# Designing a nanobody against a DUF1905 domain-containing protein

Our starting design is a nanobody that sits side-on against its target, a DUF1905 domain-containing protein, touching it with framework residues as well as CDR2 and CDR3. Nothing here is measured: structures and effects on binding alike come from a model.

The target: MAQKIIAKIRTKLQIGTGKGAWTYIVWDGVADAFGTRQPVKVRGKIDGQLFENSFLPVKDGTHLLGVNAKTRKAIKKEAGDEVSVEIYERI

The starting nanobody: EVQLVESGGGVVQPGRSLRLSCAASGFTFSDYTMHWVRQAPGKGLEWIGNINSDGNTNYNPSLKSLVTISRDDSTNTLYLQMNSLRAEDTAIYYCARDEEPGDDGDPDIHSWGKGTLVTVSS

This is the structural model for those sequences.
């Protein structure tokens, strides 16, 4: 069955500063898509790779979503690279 | 019973620094990733950052140069150092325990304390 797509995001992977820094994306569309600026856990795909993770609120309407090392290896991308993210559902 | 008790809040002048503490009990503190979050009056939650069991930290990109998270596993205490405080840093600050094992950027925050109020005012 085809999955319903709530949102499509095209953005660059970013990395924080410091030892052990996460690689992540930022997105300002969580409030429009889900009606909240609170944390939102979602299921989706990043460049076709399935993921579940939480958007964390970081600044007025902007959220951060981590992209772990396993996912980065599977899609063969790192900070600075563009990814296509599809959001299927809030969980 | 998991208990998290924040302290160190108060009224401070802009430009000053403040260190908050979070006393943890009722679980093996050293095994858990711990978070700081805050809520300004009339606003939603804002994630500040975390520190995992290995001592590695991740920060809200808008705050990364202004805050430092540390932990002392021998005293079951989590710390938040805040520098160059601004009026927009006025908020209730909460520490929280991550329910998800590991630190792969997939936090699950369900347990937090009562918070400690920081008011930044002249």
């Amino acid at each position: 069955m085809a999955q319903k797509i709530i949102a499509k995001i095209r953005t660059k992977l970013q990395i924080g500063t410091g030892k052990g820094a996460w690689t992540y994306i930022v997105w300002d569309g969580v409030a429009d898509a889900f009606g909240t600026r609170q944390p939102v856990k979602v299921r989706g795909k990043i460049d076709g790779q399935l993921f579940e993770n939480s958007f964390l609120p970081v600044k007025d309407g902007t959220h951060l979503l981590g992209v772990n090392a396993k996912t980065r290896k599977a899609i063969k991308k790192e900070a600075g690279d563009e990814v296509s993210v599809e959001i299927y559902e809030r969980i | 019973e998991v208990q998290l008790v924040e302290s160190g809040g108060g009224v401070v002048q802009p430009g000053r620094s403040l260190r908050l503490s979070c006393a943890a009990s009722g679980f093996t503190f050293s095994d858990y990733t711990m978070h700081w979050v805050r809520q300004a009056p009339g606003k939603g939650l804002e994630w500040i950052g975390n520190i995992n069991s290995d001592g590695n930290t991740n920060y809200n990109p808008s705050l990364k140069s202004l805050v430092t998270i540390s932990r002392d596993d021998s005293t079951n205490t989590l710390y938040l150092q805040m520098n160059s405080l601004r009026a927009e840093d006025t908020a209730i600050y909460y520490c929280a325990r991550d329910e998800e094992p590991g630190d792969d950027g997939d936090p699950d925050i369900h347990s937090w304390g009562k918070g400690t109020l920081v008011t930044v005012s002249s």

Numbering runs sequentially along each chain, with no antibody scheme. In the binder's framework, Trp47 lies against target Trp22 and Leu56 and pairs its backbone with target Pro57, while Asn60 and Ser62 hydrogen-bond to the backbone of target Val58. Binder Asn50, Asn58 and Asp103 also gather around target Trp22, and CDR3 reaches across to target Asn53, Leu56 and Asn68. Every substitution is in the binder, and each mutant is compared with the best design so far, the baseline.

Mutant 1. We begin with N50Y and G105F, which bring a large predicted loss. In the baseline, binder Asn50 rests against target Trp22, and the backbone of binder Gly105 hydrogen-bonds to target Asn53. With both rings added, the model cannot place the nanobody reliably. Crowding is a plausible cause, at either site or both.

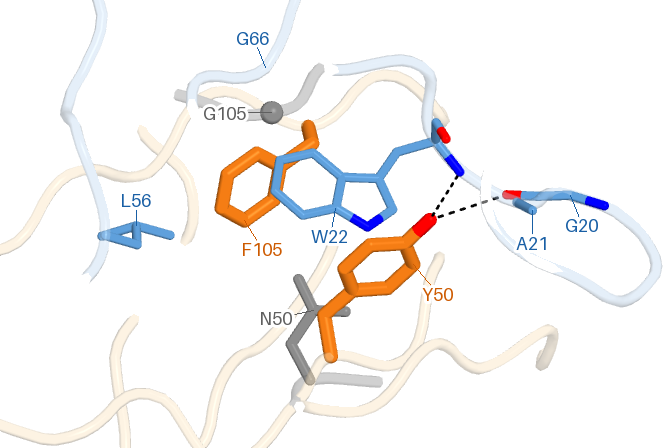
G105F and N50Y near target Trp22 and Leu56, with old side chains gray, new ones orange and target residues blue. The close-ups each come from a single predicted structure, whose polar contacts are dashed; only those that persist from model to model count as bonds in the text.

Mutant 2. N56Y ranks higher and becomes the baseline. The tyrosine, in CDR2, lies against target Lys19 as the asparagine did, perhaps offering more nonpolar surface to the lysine's carbon chain. Elsewhere, binder Asn58 gains a hydrogen bond to the backbone of target Gly20, and binder Asp106 to target Asn68, while binder Pro61 leaves target Val58.

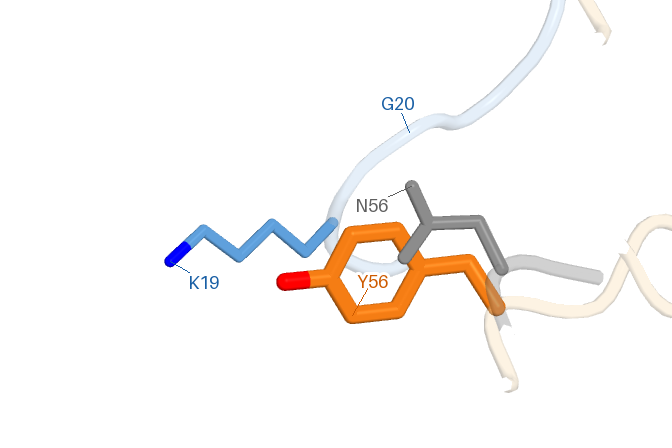
N56Y beside target Lys19 and Gly20.

Mutant 3. With Y56F and N58G, the nanobody is far less likely to bind, by the model, and has no dependable placement. Phenylalanine removes only a hydroxyl, whereas glycine removes the whole amide that hydrogen-bonds to the backbone of target Gly20 and Trp22. That makes N58G the likelier cause, though the substitutions are not separated.

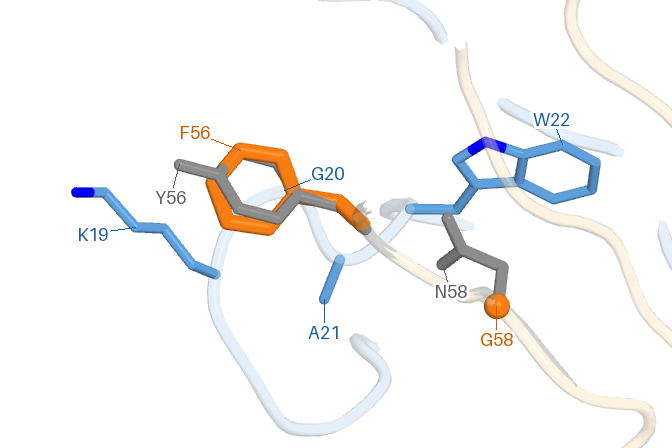
N58G and Y56F overlaid on the baseline pose, with target Lys19 through Trp22.

Mutant 4. Y56Q, N58A and D108Y together are computed to be strongly unfavorable. The ring beside target Lys19 goes, alanine cannot supply the side-chain hydrogen bonds to the target's loop, and a bulky residue replaces an acid that grazes target Lys41. The resulting pose is too uncertain to read new contacts from.

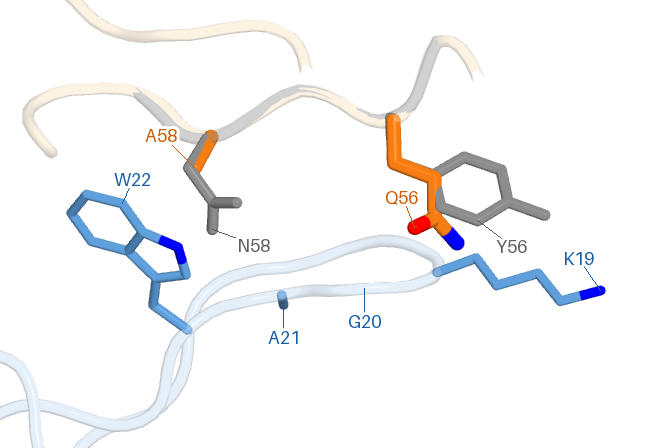
N58A and Y56Q overlaid on the baseline pose, with target Lys19 through Trp22.

Mutant 5. P107I with H110S gives a predicted gain, and both carry forward. Binder Ile107 keeps the proline's contacts with target Trp22 and Leu56, adds target Ser54, and forms backbone hydrogen bonds to target Asn53 and Ser54. Unlike proline, isoleucine has a backbone NH, which may help it fit along this strand. Binder Asp108 also settles against target Lys41, and binder Trp47 against target Pro57. Binder position 110 makes no lasting contact in either form.

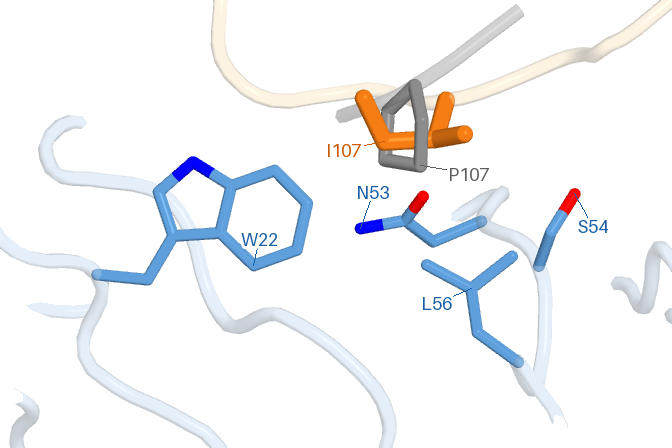
P107I with target Trp22, Asn53, Ser54 and Leu56.

Mutant 6. Next come Y56N and I107G, and the mutant ranks far lower. Binder Gly107 keeps the backbone hydrogen bonds but has no side chain to set against target Trp22, Ser54 and Leu56. Binder Asn56 touches target Gly20 but loses Lys19. A new salt bridge from binder Asp104 to target Arg72 apparently cannot make up for the lost packing.

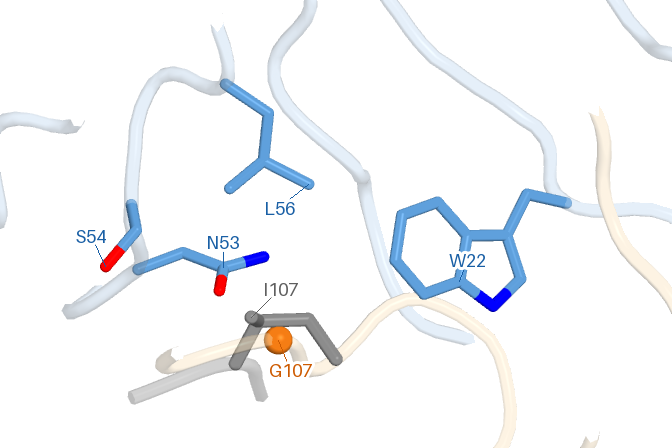
I107G with target Trp22, Asn53, Ser54 and Leu56.

Mutant 7. For N50D, Y56V and G105P, the predicted loss is large. Binder Asp50 only brushes target Trp22, and binder Val56 falls short of target Lys19. Binder Pro105 trades the backbone hydrogen bond to target Asn53 for contact with target Trp22 and Leu56. Neighbors rearrange too, with binder Asp106 leaving target Asn68 for Lys41 and Ser54, so we cannot single out a cause.

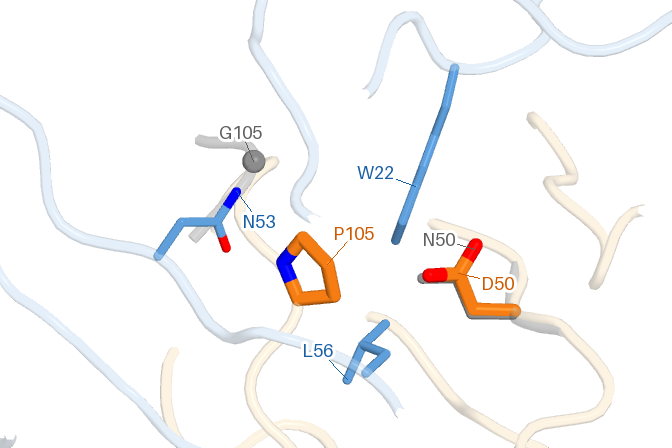
G105P and N50D near target Trp22, Asn53 and Leu56, with the old binder overlaid on the new pose.

Mutant 8. Y56L ranks about level with the baseline, which keeps its tyrosine. The leucine only skims target Lys19 and Gly20, where the ring lies close. So close aromatic packing seems dispensable here, and a sizable, largely nonpolar side chain may be enough, though the contacts do not show why.

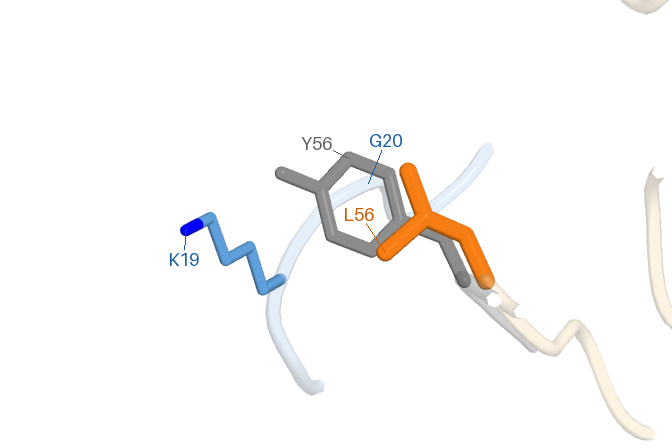
Y56L beside target Lys19 and Gly20.

Mutant 9. Combining N50W, N58V and I107W makes binding much less likely, by the model, and no trustworthy pose emerges. All three original side chains touch target Trp22. Two tryptophans may overfill the space around it, while valine lacks the amide that holds the target's loop backbone.

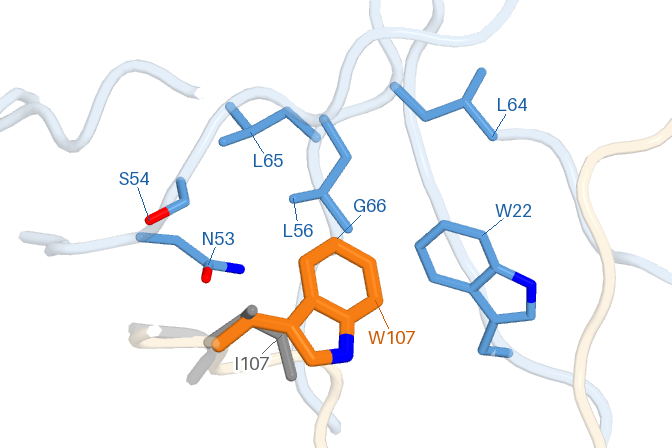
I107W among target Trp22, Ser54, Leu56 and Leu64.

Mutant 10. Y56E plus N58V is computed to be unfavorable. Binder Glu56 finds no stable partner, despite the opposite charge on target Lys19. Binder Val58 still touches target Trp22 but loses the hydrogen bonds to the loop. Binder Tyr59 picks up a backbone hydrogen bond to that tryptophan, yet binder Asn50 and Ile107 come away from it, suggesting a looser fit.

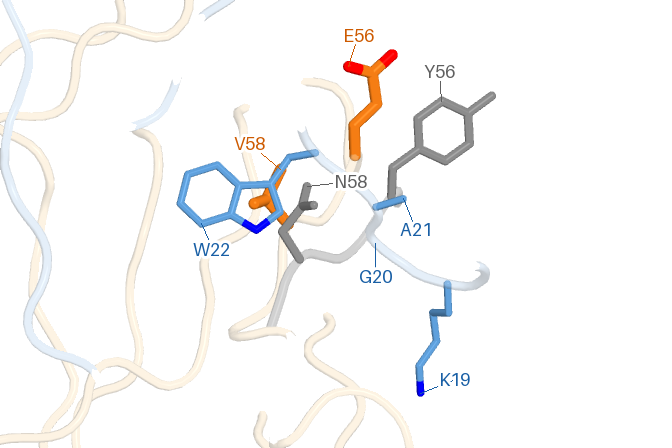
N58V and Y56E along target Lys19, Gly20, Ala21 and Trp22.

Mutant 11. In CDR3, G105D, I107P and D108S produce a large predicted loss, leaving the model unsure where the nanobody sits. Proline removes the backbone NH beside target Asn53 and Ser54, and serine cannot keep the salt bridge that binder Asp108 makes with target Lys41. Either could matter, and the share of G105D cannot be read from this mutant.

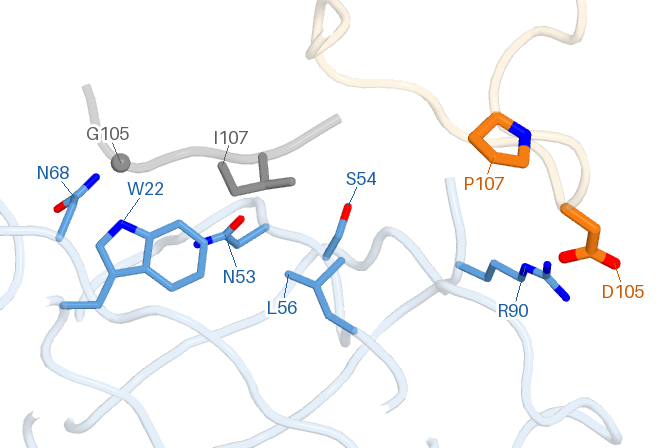
I107P and G105D overlaid on the baseline pose, near target Trp22, Asn53, Ser54 and Asn68.

Mutant 12. I107P on its own ranks lower. Proline still touches target Trp22 and Leu56, but the backbone hydrogen bonds to target Asn53 and Ser54 vanish, and binder Asp108 loses its salt bridge to target Lys41. Because binder Ser110 stays, this isolates the value of Ile107, which probably also helps position its neighbor.

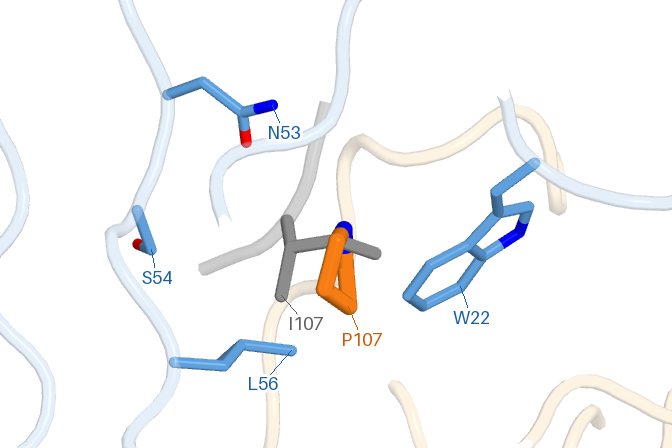
I107P with target Trp22, Asn53, Ser54 and Leu56.

Mutant 13. With D54K, G105D and D106S, the nanobody is more likely to bind, by the model, and all three enter the baseline. Binder Asp105 now lies against target Asn68, its backbone bonding there instead of to target Asn53. Binder Ser106 gives up target Asn68 and hydrogen-bonds to the backbone of target Glu52. Meanwhile, binder Asp104 engages target Trp22, and binder Ser62 meets target Lys59. Binder position 54 has no persistent contact before or after, so the rearranged CDR3 is the likelier explanation, though no substitution is isolated.

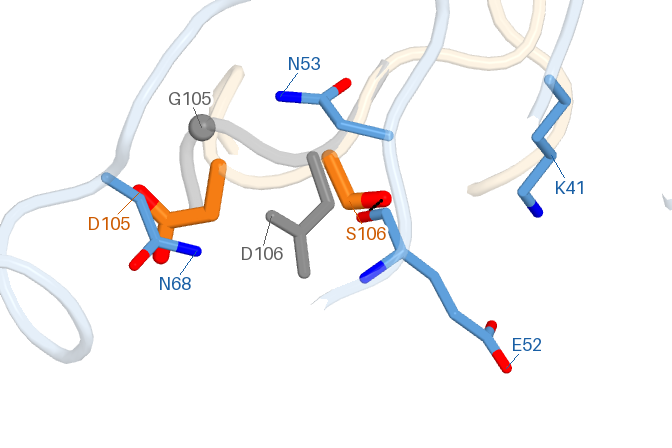
D106S and G105D with target Lys41, Glu52, Asn53 and Asn68.

Mutant 14. D105Y is computed to be strongly unfavorable. The tyrosine still touches target Asn68, but its backbone hydrogen bond switches back to target Asn53, and binder Ser106 lets go of target Glu52. The ring may be too bulky for the loop arrangement that aspartate allows.

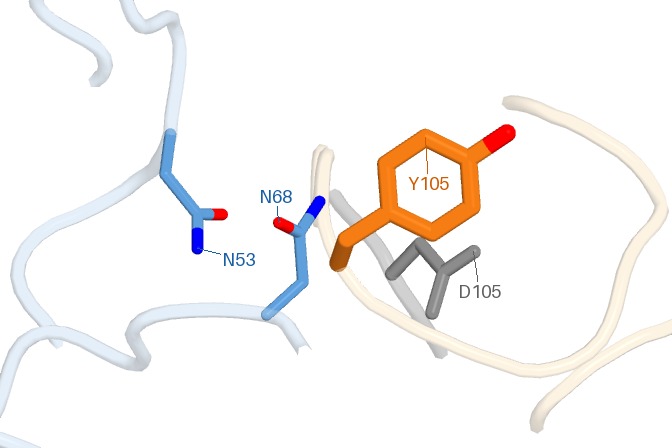
D105Y with target Asn53 and Asn68.

Mutant 15. The mutant carrying Y56N, D105G and I107G ranks far lower. Binder Asn56 keeps touching target Lys19 and Gly20, but binder Gly105 disengages, and binder Gly107 retains only backbone bonding to target Ser54. The glycines strip away packing and probably make CDR3 more flexible, and a new backbone pairing of binder Ser106 with target Ser54 does not compensate.

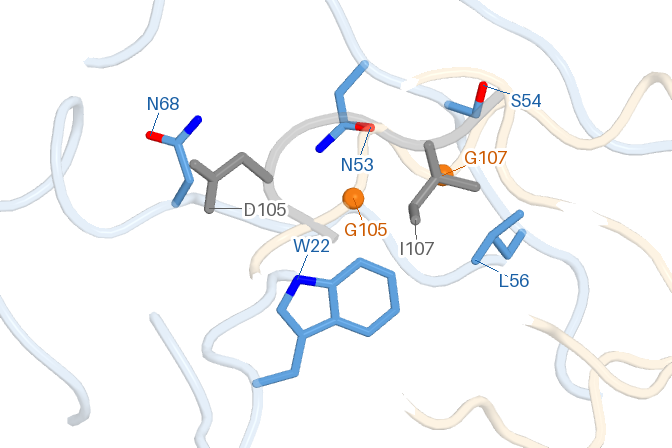
I107G and D105G near target Trp22, Ser54, Leu56 and Asn68.

Mutant 16. S106H brings a predicted loss. Histidine leans on target Glu52 without making the serine's hydrogen bond to its backbone, and binder Asp105 loses its backbone bond to target Asn68. A small hydroxyl seems to fit this strand better than a ring does.

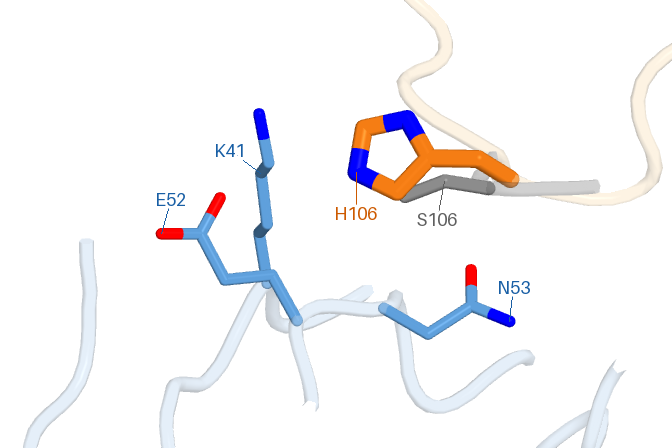
S106H with target Lys41, Glu52 and Asn53.

Mutant 17. D104I, D105N and D108M leave the nanobody much less likely to bind, by the model. Binder Ile104 stays on target Trp22 but can hydrogen-bond only through its backbone, binder Asn105 moves from target Asn68 to Trp22, and binder Met108 forfeits the salt bridge with target Lys41. Three acids disappear at once, so their separate contributions are unclear.

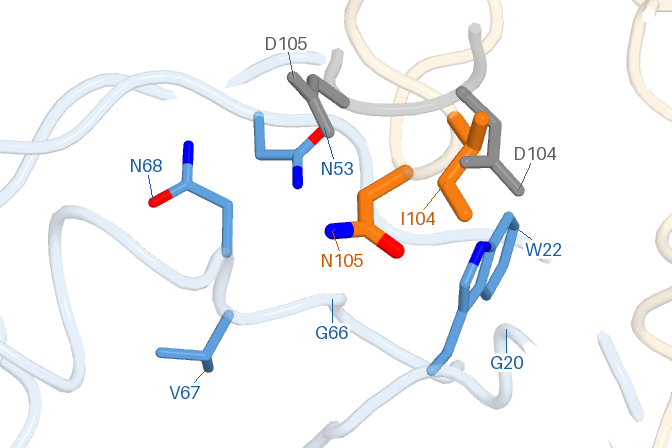
D105N and D104I near target Trp22 and Asn68, with the old binder overlaid on the new pose.

Mutant 18. For N50D alone, the model predicts a large loss. Aspartate has nearly the shape of asparagine and still rests against target Trp22. The changes appear in CDR3, where binder Asp104 leaves that tryptophan and binder Asp105 loses its bond to target Asn68. A new negative charge may be costly to bury here, or may repel the acidic loop.

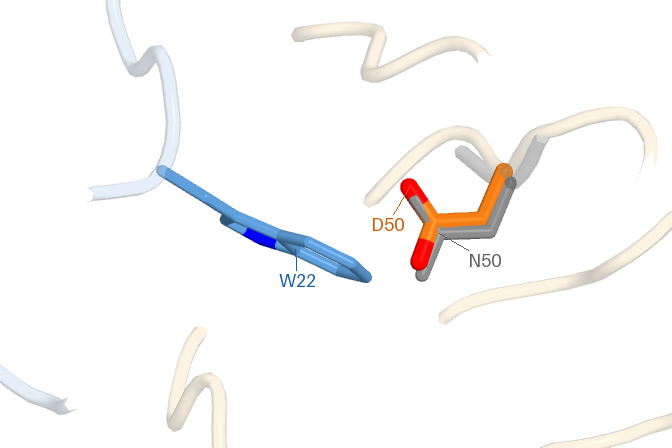
N50D beside target Trp22.

Mutant 19. D104Y with I109L ranks far lower. Binder Tyr104 hardly reaches target Trp22, where aspartate both packs and hydrogen-bonds, and the backbone of binder Asp105 shifts from target Asn68 to Asn53. Binder position 109 only grazes target Leu56 either way, which points toward D104Y without proving it.

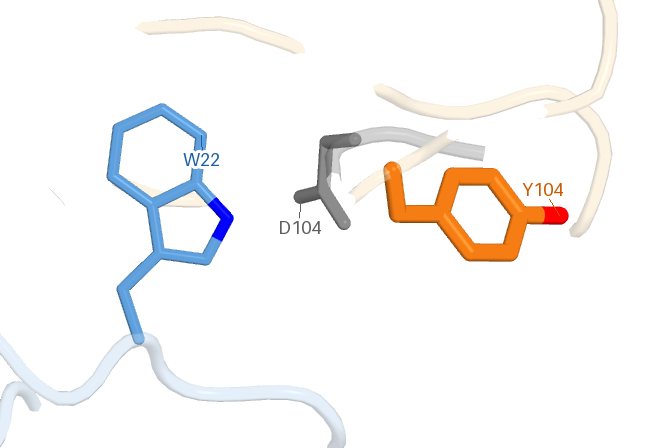
D104Y beside target Trp22.

The best design overall is mutant 13, which carries D54K, N56Y, G105D, D106S, P107I and H110S. It ranks far higher than the start, and the model is confident of its interface.

Its sequence: EVQLVESGGGVVQPGRSLRLSCAASGFTFSDYTMHWVRQAPGKGLEWIGNINSKGYTNYNPSLKSLVTISRDDSTNTLYLQMNSLRAEDTAIYYCARDEEPGDDDSIDISSWGKGTLVTVSS

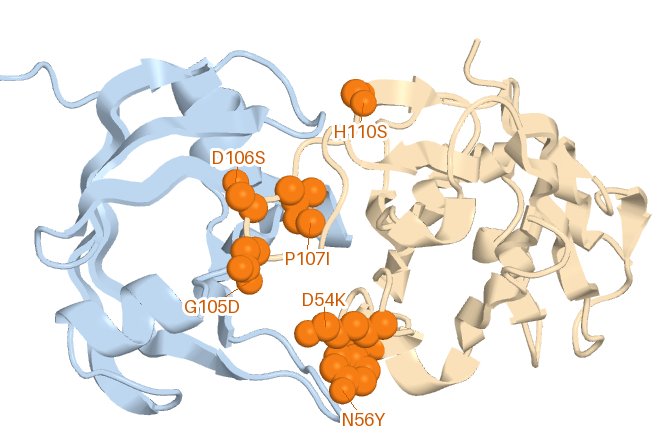
The whole final complex, with the target pale blue, the binder pale orange and side chains that differ from the start as orange spheres.

So what does this target want from a binder? The predictions favor surrounding target Trp22 while hydrogen-bonding to the nearby loop and strands. Binder Trp47, Asn60 and Pro61 supply framework contacts, although they are never varied. In the binder's CDR2, the preferences are a neutral Asn50 and a sizable tyrosine or leucine at 56. Binder Asn58 appears to suit the target's loop backbone, though it is only ever changed alongside other positions.

In the binder's CDR3, the predictions favor isoleucine at 107, with its hydrophobic side chain on target Trp22 and Leu56 and its backbone free to bond. Around it they favor short polar residues: Asp104 at target Trp22, Asp105 at target Asn68, Ser106 at target Glu52 and Asp108 at target Lys41, with the evidence for 104 and 108 coming only from combined substitutions.

What the model disfavors in the binder is aspartate at 50, rings at 105 or 106, and proline at 107. Combined mutants also caution against aromatics at 50, losing the amide at 58, and either glycine or tryptophan at 107.